Substitutions in a minibinder against a Lactobacillaceae metallo-hydrolase

A lone tryptophan, set in a loop, marks the site studied here on an M20/M25/M40 family metallo-hydrolase from Lactobacillaceae. The sequence used may represent one domain of the enzyme. All structures were computed, and every statement about binding is a prediction drawn from a modelled interface, with nothing measured.

Target sequence: MDKQRQIKLLQDLIKIETIDDHEKQVVDYLEKLFAPYGERVRFTRVPYQEDRQSVVISIGPTNGDFTLGFSGHMDVVNLGDRSAWKDDPFSGKLYDNDSKIYGRGTTDMKSGLAGMIGTFLTLLDENVVLKGELRLLATVGEGVSRSLCK

Starting binder, 67 residues: QYIEIEDLKLLEKVLLKITKKPFKFLNDFKIEKIKIKAIKNKKTIIFTIKVSEIFDKKSYISKYLNQ

In silico complex, binder last:
């Protein structure tokens, strides 16, 4: 995935304010993002509460050599003291000559999610032939990912 | 509060390499956050990846990129 697309993907995730709520808005964003690939992508919503869903995004053969899962939570922790934030924590603003992306969830764990999403999109765009199934588990909370592996 | 864009690029390179040869990374790259199970005739490998873990393990990941 090219640099500008990586930056935009992470910024779009940061701008969705998922403080223990609104994870469905991330799921809706991901559905639009993966929609162009049609049946190459298996997209399974897992309801939890109002406006809170997990999702399993799968690519590759279901009867192949393996199943490999990548897991990460979509929710972020509370901001704490908002006055301690230099800029809007949900802006995704670029810093230090556009070398850094700022915001809540950059470290835990929207950057990791962006990397996983970008990997899936790159494999789809390059028409990589997979020998096994890949699953992206974007979750509400860390514990949910273990349940979704069943 | 920040992620370096170069670390985001590194992450995708590592993940792409893992998707191509997942069992090589099982033996050469230990990830302690997720129990990795090998089941006869079908194996399930799950990584939970946080950016802080990638940053803390950057030399480890660079090793796999240079193999």
């Amino acid at each position: 995935m090219d640099k500008q697309r990586q930056i935009k993907l992470l910024q779009d995730l940061i701008k969705i304010e998922t403080i223990d709520d609104h994870e469905k808005q991330v799921v809706d964003y991901l559905e639009k993002l993966f929609a162009p690939y049609g049946e190459r992508v298996r997209f399974t919503r897992v309801p939890y509460q109002e406006d809170r869903q997990s999702v399993v995004i799968s690519i590759g053969p279901t009867n192949g050599d393996f199943t490999l899962g990548f897991s990460g939570h979509m929710d972020v922790v509370n901001l704490g003291d908002r006055s301690a934030w230099k800029d809007d924590p949900f802006s995704g603003k670029l810093y230090d000559n556009d070398s850094k992306i700022y915001g809540r969830g950059t470290t835990d764990m929207k950057s990791g999610l962006a990397g996983m999403i970008g990997t899936f999109l790159t494999l789809l765009d390059e028409n990589v032939v997979l020998k096994g199934e890949l699953r992206l588990l974007a979750t509400v909370g860390e514990g949910v990912s273990r349940s979704l592996c069943k | 509060q920040y992620i370096e864009i170069e670390d985001l690029k590194l992450l995708e390179k590592v993940l792409l390499k893992i998707t191509k040869k997942p069992f090589k990374f099982l033996n050469d790259f230990k990830i302690e956050k997720i129990k990795i199970k090998a089941i006869k005739n079908k194996k399930t490998i799950i990584f939970t990846i946080k950016v802080s873990e990638i940053f803390d393990k950057k030399s480890y990941i660079s090793k796999y990129l240079n193999q």

In the starting model, the binder's Gln1 lay against that tryptophan, Trp85. The binder's first strand paired with target Ile101, its helix rested along the target helix bearing Gly115 and Thr119, and its fourth strand ran beside target residues Thr67 to Ser71. All substitutions were made in the binder, each trial building on the best design so far.

Trial 1. With asparagine in place of Thr48 and tyrosine in place of Lys50, predicted affinity fell sharply. Thr48 had touched target Ser71, and Lys50 had formed a salt bridge with target Glu142, which neutral tyrosine cannot reproduce. The variant could not be placed reliably, and the two substitutions were not separable here.

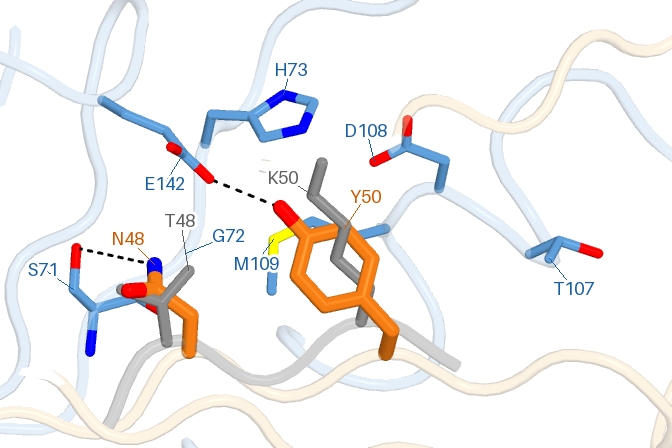
Tyrosine in place of Lys50 and asparagine in place of Thr48 near target Ser71 and Glu142, with old side chains gray, new ones orange and target residues blue. In every panel, a dashed line is a polar contact in that particular model; only those that persist from model to model count as bonds in the text.

Trial 2. Relative to the starting design, a binder with tryptophan in place of Lys50 was predicted to bind far worse. No dependable pose emerged. Both aromatic replacements removed the charge facing target Glu142 and added bulk, and either effect could explain the loss.

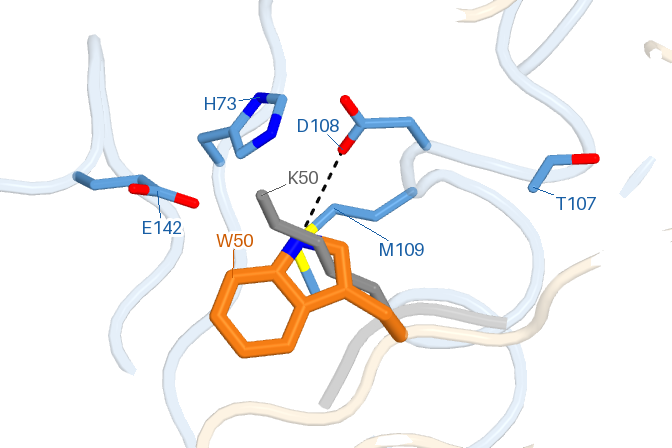
Tryptophan in place of Lys50, near target His73, Asp108 and Glu142.

Trial 3. Arginine in place of each of Tyr2, Leu16 and Phe47, with leucine in place of Phe23, seemed to diminish predicted affinity greatly. Tyr2 had lain against target Tyr95, Lys100 and Tyr102, Leu16 against target Leu123, and the phenylalanines against target Phe66, Leu68 and Phe70. The pose became uncertain, plausibly because charges entered largely nonpolar contacts, though no single substitution could be blamed.

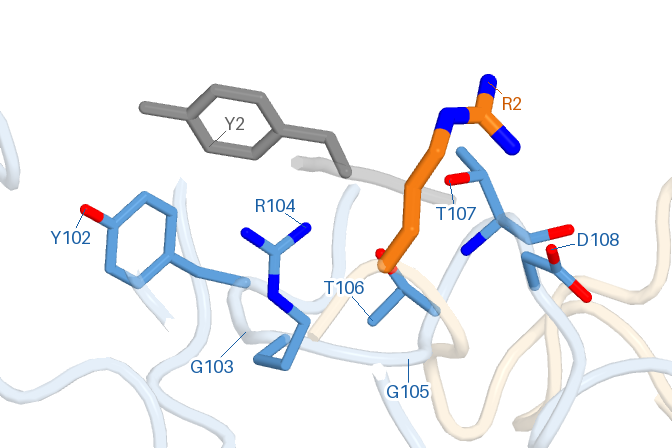
Arginine in place of Tyr2, overlaid on the earlier pose near target Tyr102 and Thr106.

Trial 4. With valine in place of Pro22, modelled affinity went down. Valine kept proline's contact with target Phe66 and also reached Leu68, while binder Thr19 lost touch with target Phe70. Removing proline may have loosened the loop after the helix, but the contacts gave no clear explanation.

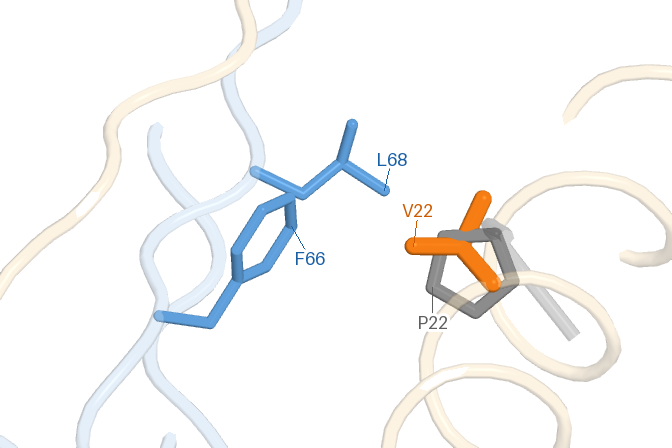
Valine in place of Pro22, beside target Phe66 and Leu68.

Trial 5. Compared with the starting design, histidine in place of Tyr2 gave far weaker predicted binding. The model no longer settled on a pose. The smaller, more polar ring probably could not match tyrosine's coverage of target Tyr95, Lys100 and Tyr102, a reading consistent with the arginine variant in trial 3.

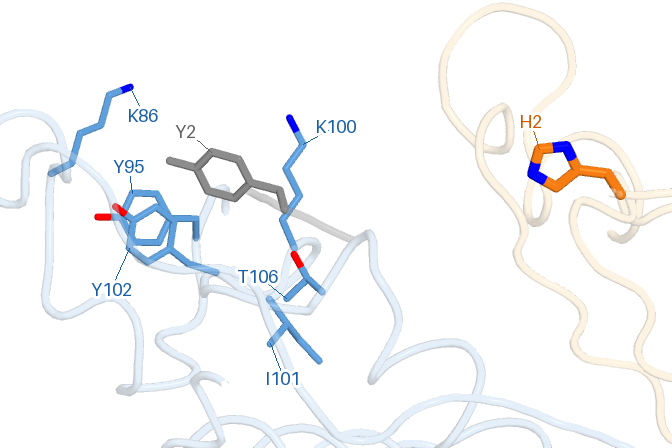
Histidine in place of Tyr2, overlaid on the earlier pose near target Tyr95, Lys100 and Tyr102.

Trial 6. Threonine in place of Ile61 appeared to enhance predicted affinity. Neither residue touched the target consistently, so the effect was presumably indirect. Elsewhere, binder Phe47 gained a backbone hydrogen bond with target Thr67, and binder Val51 reached target Phe70. This variant became the best design so far.

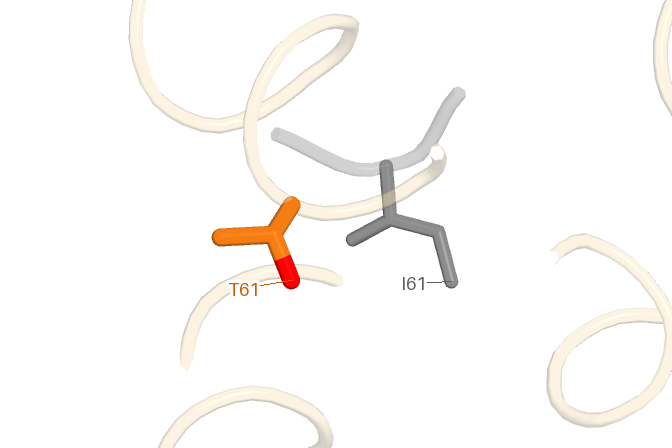
Threonine in place of Ile61, with no target residue near enough to draw.

Trial 7. With glutamine in place of Glu12, computed affinity dropped. Glutamate had hydrogen-bonded to target Gln6, Thr122 and the backbone of Met1, whereas glutamine kept only the bond to Gln6. In this pose the neutral amide may have been a poorer acceptor than the carboxylate.

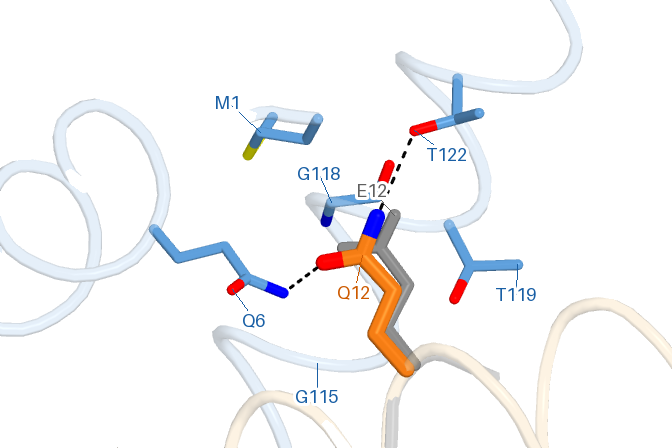
Glutamine in place of Glu12, near target Met1, Gln6 and Thr122.

Trial 8. Relative to the best design so far, a binder with lysine in place of Leu16 was expected to bind less well. Leucine had covered target Thr119, Thr122 and Leu123. Lysine retained Thr122 and formed a salt bridge with target Glu126, and the pose shifted. An exposed ion pair apparently did not repay the lost nonpolar contact.

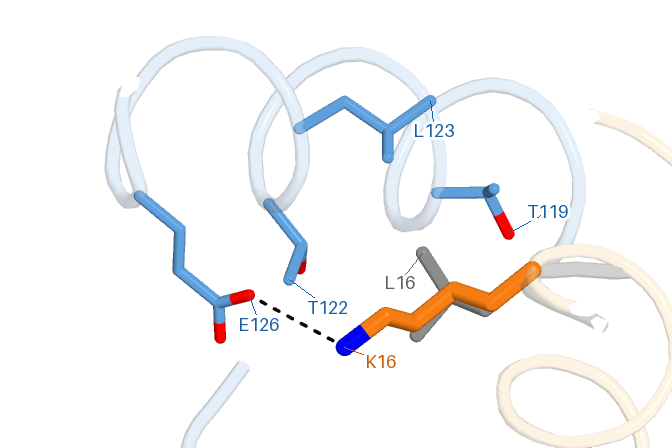
Lysine in place of Leu16, near target Thr122, Leu123 and Glu126.

Trial 9. Tyrosine in place of Lys42 seemed to reduce predicted affinity. This loop position had no lasting target contact with either side chain. Binder Glu12 slipped from target Gly118 and Thr119, and binder Lys37 approached the like-charged target Arg146, but the link to the substitution was unclear.

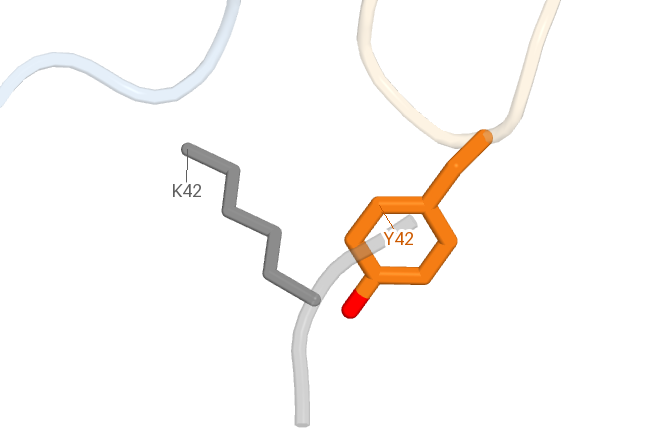
Tyrosine in place of Lys42, with the old binder overlaid on the new pose and no target residue close enough to show.

Trial 10. With valine in place of Leu11, predicted affinity held about steady. The shorter side chain still met target Gly115 but no longer reached Gly112, suggesting that this extra reach mattered little. Leucine was retained.

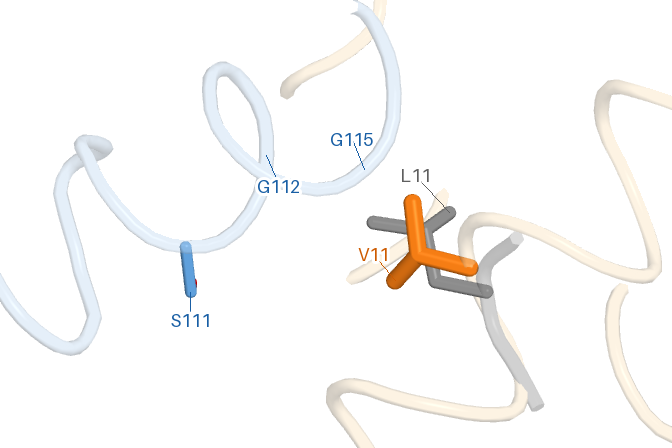
Valine in place of Leu11, near target Gly112 and Gly115.

Trial 11. Against the best design so far, glutamine in place of Ile3 gave much weaker predicted binding. Isoleucine had nestled against target Thr106 and Ser111 while its backbone paired with target Ile101. The variant had no trustworthy pose, perhaps because a polar amide is costly to bury beside paired strands.

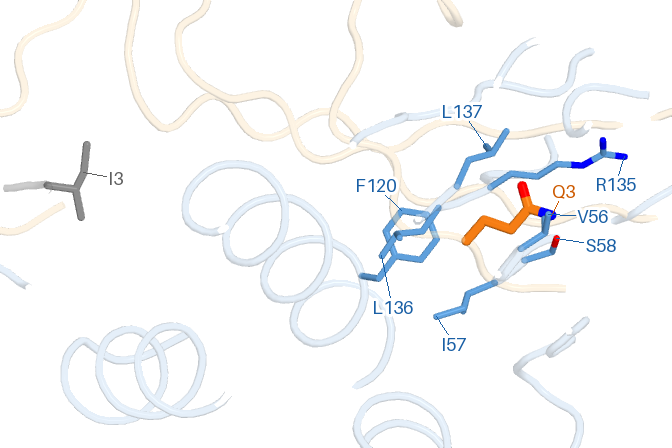
Glutamine in place of Ile3, overlaid on the earlier pose, with target Val56, Phe120 and Leu136 among the residues drawn.

Trial 12. Methionine in place of Phe47 appeared to leave predicted affinity intact. It preserved the backbone hydrogen bonds to target Thr67 and Gly69 and the contact with Leu68, so a flexible nonpolar chain seemed able to stand in for the ring. The substitution was not carried forward.

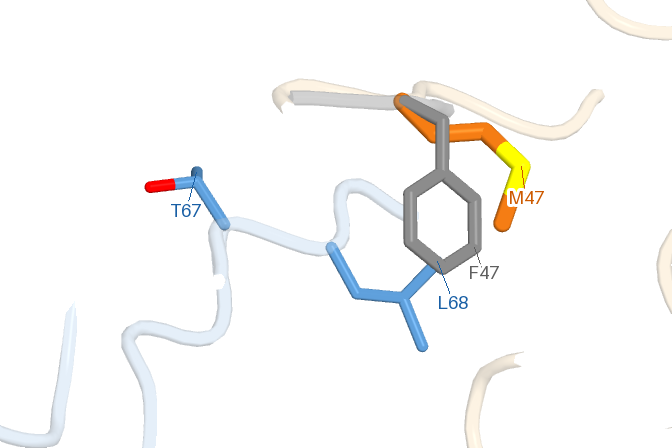
Methionine in place of Phe47, beside target Thr67 and Leu68.

Trial 13. With asparagine in place of Leu15, aspartate in place of Glu32, glutamate in place of Ile45 and alanine in place of Ile46, modelled affinity fell steeply. Leu15 had sat among target Phe70, Gly115, Met116 and Thr119, Glu32 had hydrogen-bonded to target Ser71, and both isoleucines had lain along target Thr67. No reliable pose remained. Loss of nonpolar surface was a plausible cause, but the individual effects were unresolved.

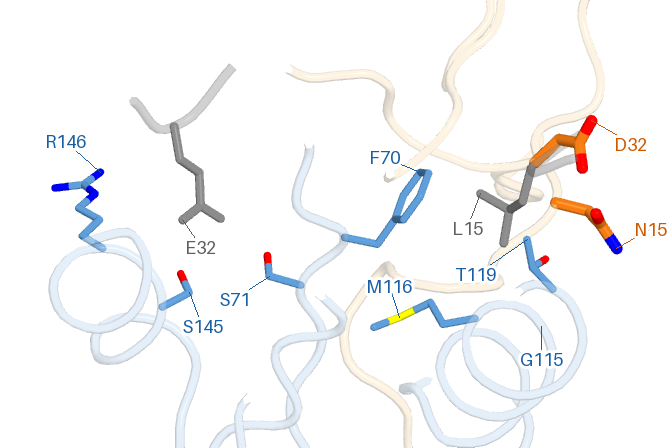
Asparagine in place of Leu15 and aspartate in place of Glu32, overlaid on the earlier pose near target Phe70, Ser71 and Met116.

Trial 14. Relative to the best design so far, a binder with glutamine in place of Glu12, valine in place of both Asp56 and Lys58, and isoleucine in place of Ser59 was predicted to bind better. The pose shifted, bringing these previously unengaged positions of the binder's fifth strand onto the target. Val56 met target Phe70, Gly112 and Met116, Val58 met target Leu68 and Phe70, and Ile59 paired its backbone with target Gly69.

Branched nonpolar residues favor strands and suit such a greasy surface, which may explain the gain. Gln12, unfavorable alone in trial 7, here hydrogen-bonded to both target Gln6 and Thr122. No substitution could be credited individually, and all four were carried forward.

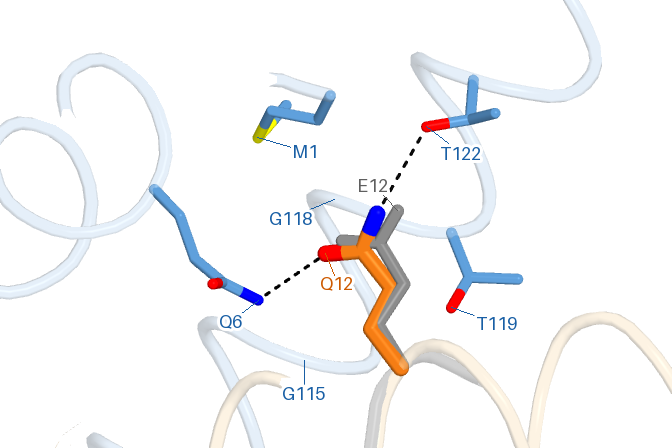
Glutamine in place of Glu12, near target Gln6, Thr119 and Thr122.

Trial 15. Aspartate in place of Glu4, with valine in place of Ile5, seemed to leave computed affinity unchanged. Asp4 formed a salt bridge with target Lys100, which glutamate had merely touched. Val5 kept isoleucine's contacts with target Lys3, Ile7 and Ser99 and also met Ile101. The pair was not adopted.

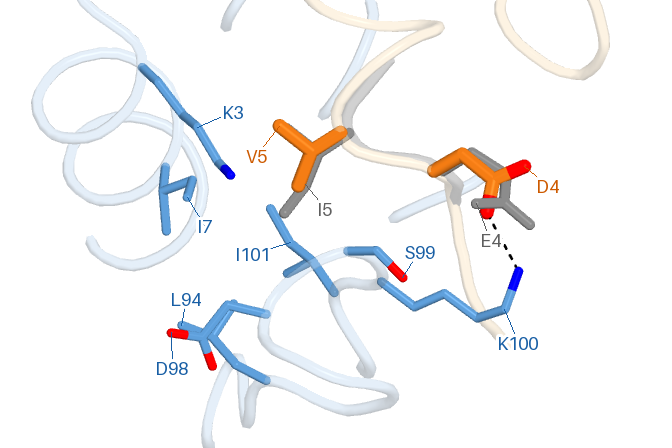
Valine in place of Ile5 and aspartate in place of Glu4, near target Ile7, Ser99 and Lys100.

Trial 16. With lysine in place of Leu15, valine in place of Leu16, leucine in place of Phe55 and lysine in place of Ser62, predicted affinity dropped greatly. The original leucines had covered target Phe70, Met116, Thr119 and Leu123, Phe55 had met target Asp108 and Met109, and Ser62 had only grazed the target. The pose was left undetermined. As in trial 13, a polar residue at binder position 15 was a likely but unproven contributor.

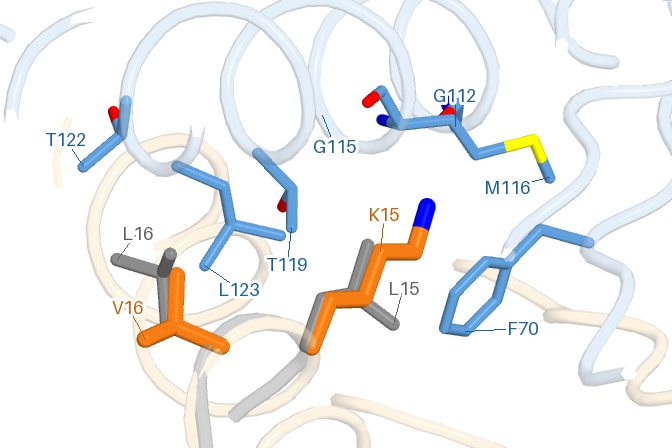
Lysine in place of Leu15 and valine in place of Leu16, near target Phe70, Met116 and Leu123.

Trial 17. Compared with the best design so far, aspartate in place of Glu4 together with phenylalanine in place of Lys24 gave stronger predicted binding. Asp4 only brushed target Ser99 and Lys100, without the salt bridge of trial 15, and position 24 made no persistent target contact before or after. The contacts did not explain the gain. Both substitutions were kept.

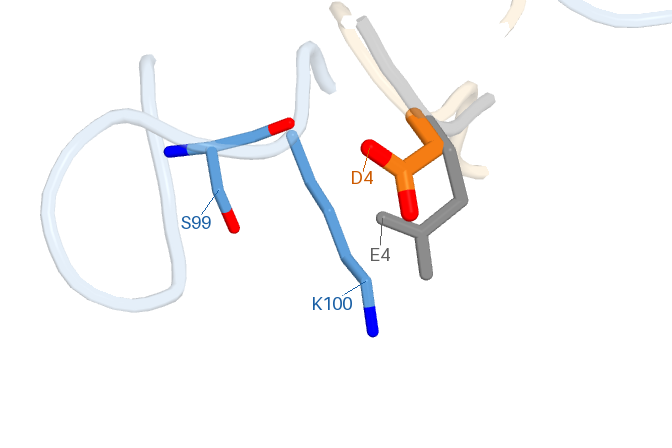
Aspartate in place of Glu4, beside target Ser99 and Lys100.

Trial 18. Alanine in place of Ile5, with serine in place of Val58, appeared to diminish modelled affinity severely. Ile5 had fitted among target Lys3, Ile7, Ser99 and Ile101, and Val58 had covered target Leu68 and Phe70. The variant could not be positioned with confidence. Both substitutions removed nonpolar bulk, and either or both could have been responsible.

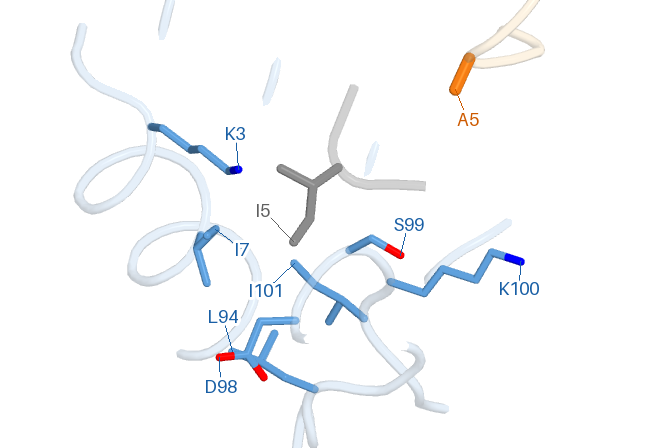
Alanine in place of Ile5, overlaid on the earlier pose near target Lys3, Ile7 and Ile101.

Trial 19. With phenylalanine in place of Ile3, predicted affinity declined. The ring kept isoleucine's contacts with target Leu10, Thr106 and Ser111, as well as the backbone pairing with Ile101. However, binder Ile54 lost target Ser111 and binder Val56 lost target Gly112, so the larger side chain may have crowded the neighboring strand.

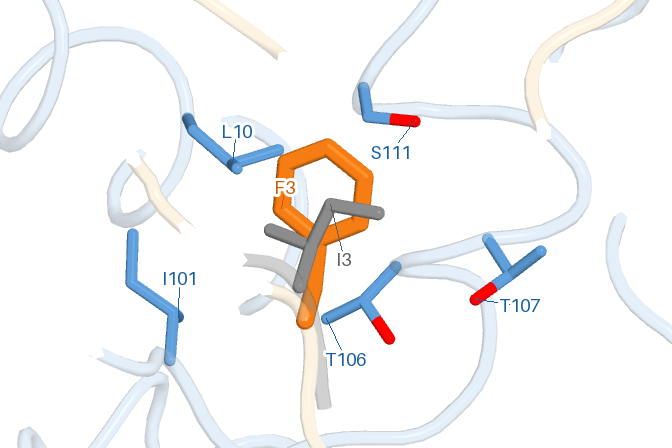
Phenylalanine in place of Ile3, near target Leu10, Thr106 and Ser111.

The best design overall came from trial 17 and carried Asp4, Gln12, Phe24, Val56, Val58, Ile59 and Thr61. It had a confidently modelled interface and was predicted to bind far better than the starting design.

Final binder: QYIDIEDLKLLQKVLLKITKKPFFFLNDFKIEKIKIKAIKNKKTIIFTIKVSEIFVKVIYTSKYLNQ

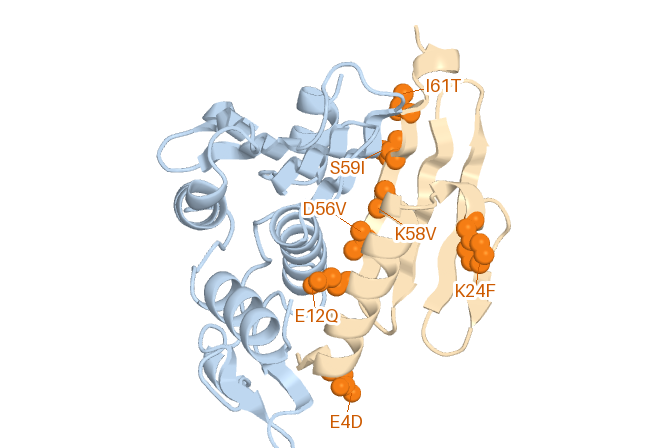
The final complex, with the target pale blue, the binder pale orange and side chains differing from the start shown as orange spheres.

The predictions favored a binder that paired backbones with the target at Ile101 and along Asp65 to Gly69, and covered the surface between with nonpolar side chains. In the binder's first segment, they favored tyrosine at position 2 against target Tyr95 and Tyr102, isoleucine at 3, and isoleucine or valine at 5. Along the helix, they favored leucines at 15 and 16 over target Met116, Thr119 and Leu123, with a hydrogen-bonding side chain at 12 facing target Gln6 and Thr122.

The best model also placed the binder's valines at 56 and 58 over target Met116, Leu68 and Phe70, with positions 59, 61 and 63 supplying backbone hydrogen bonds. Lys50 appeared important in the starting pose but was not among the final contacts. The predictions argued against charged or polar residues at the nonpolar positions, a smaller ring at 2, a bulky ring at 3, and exchanging nonpolar contact for an exposed salt bridge.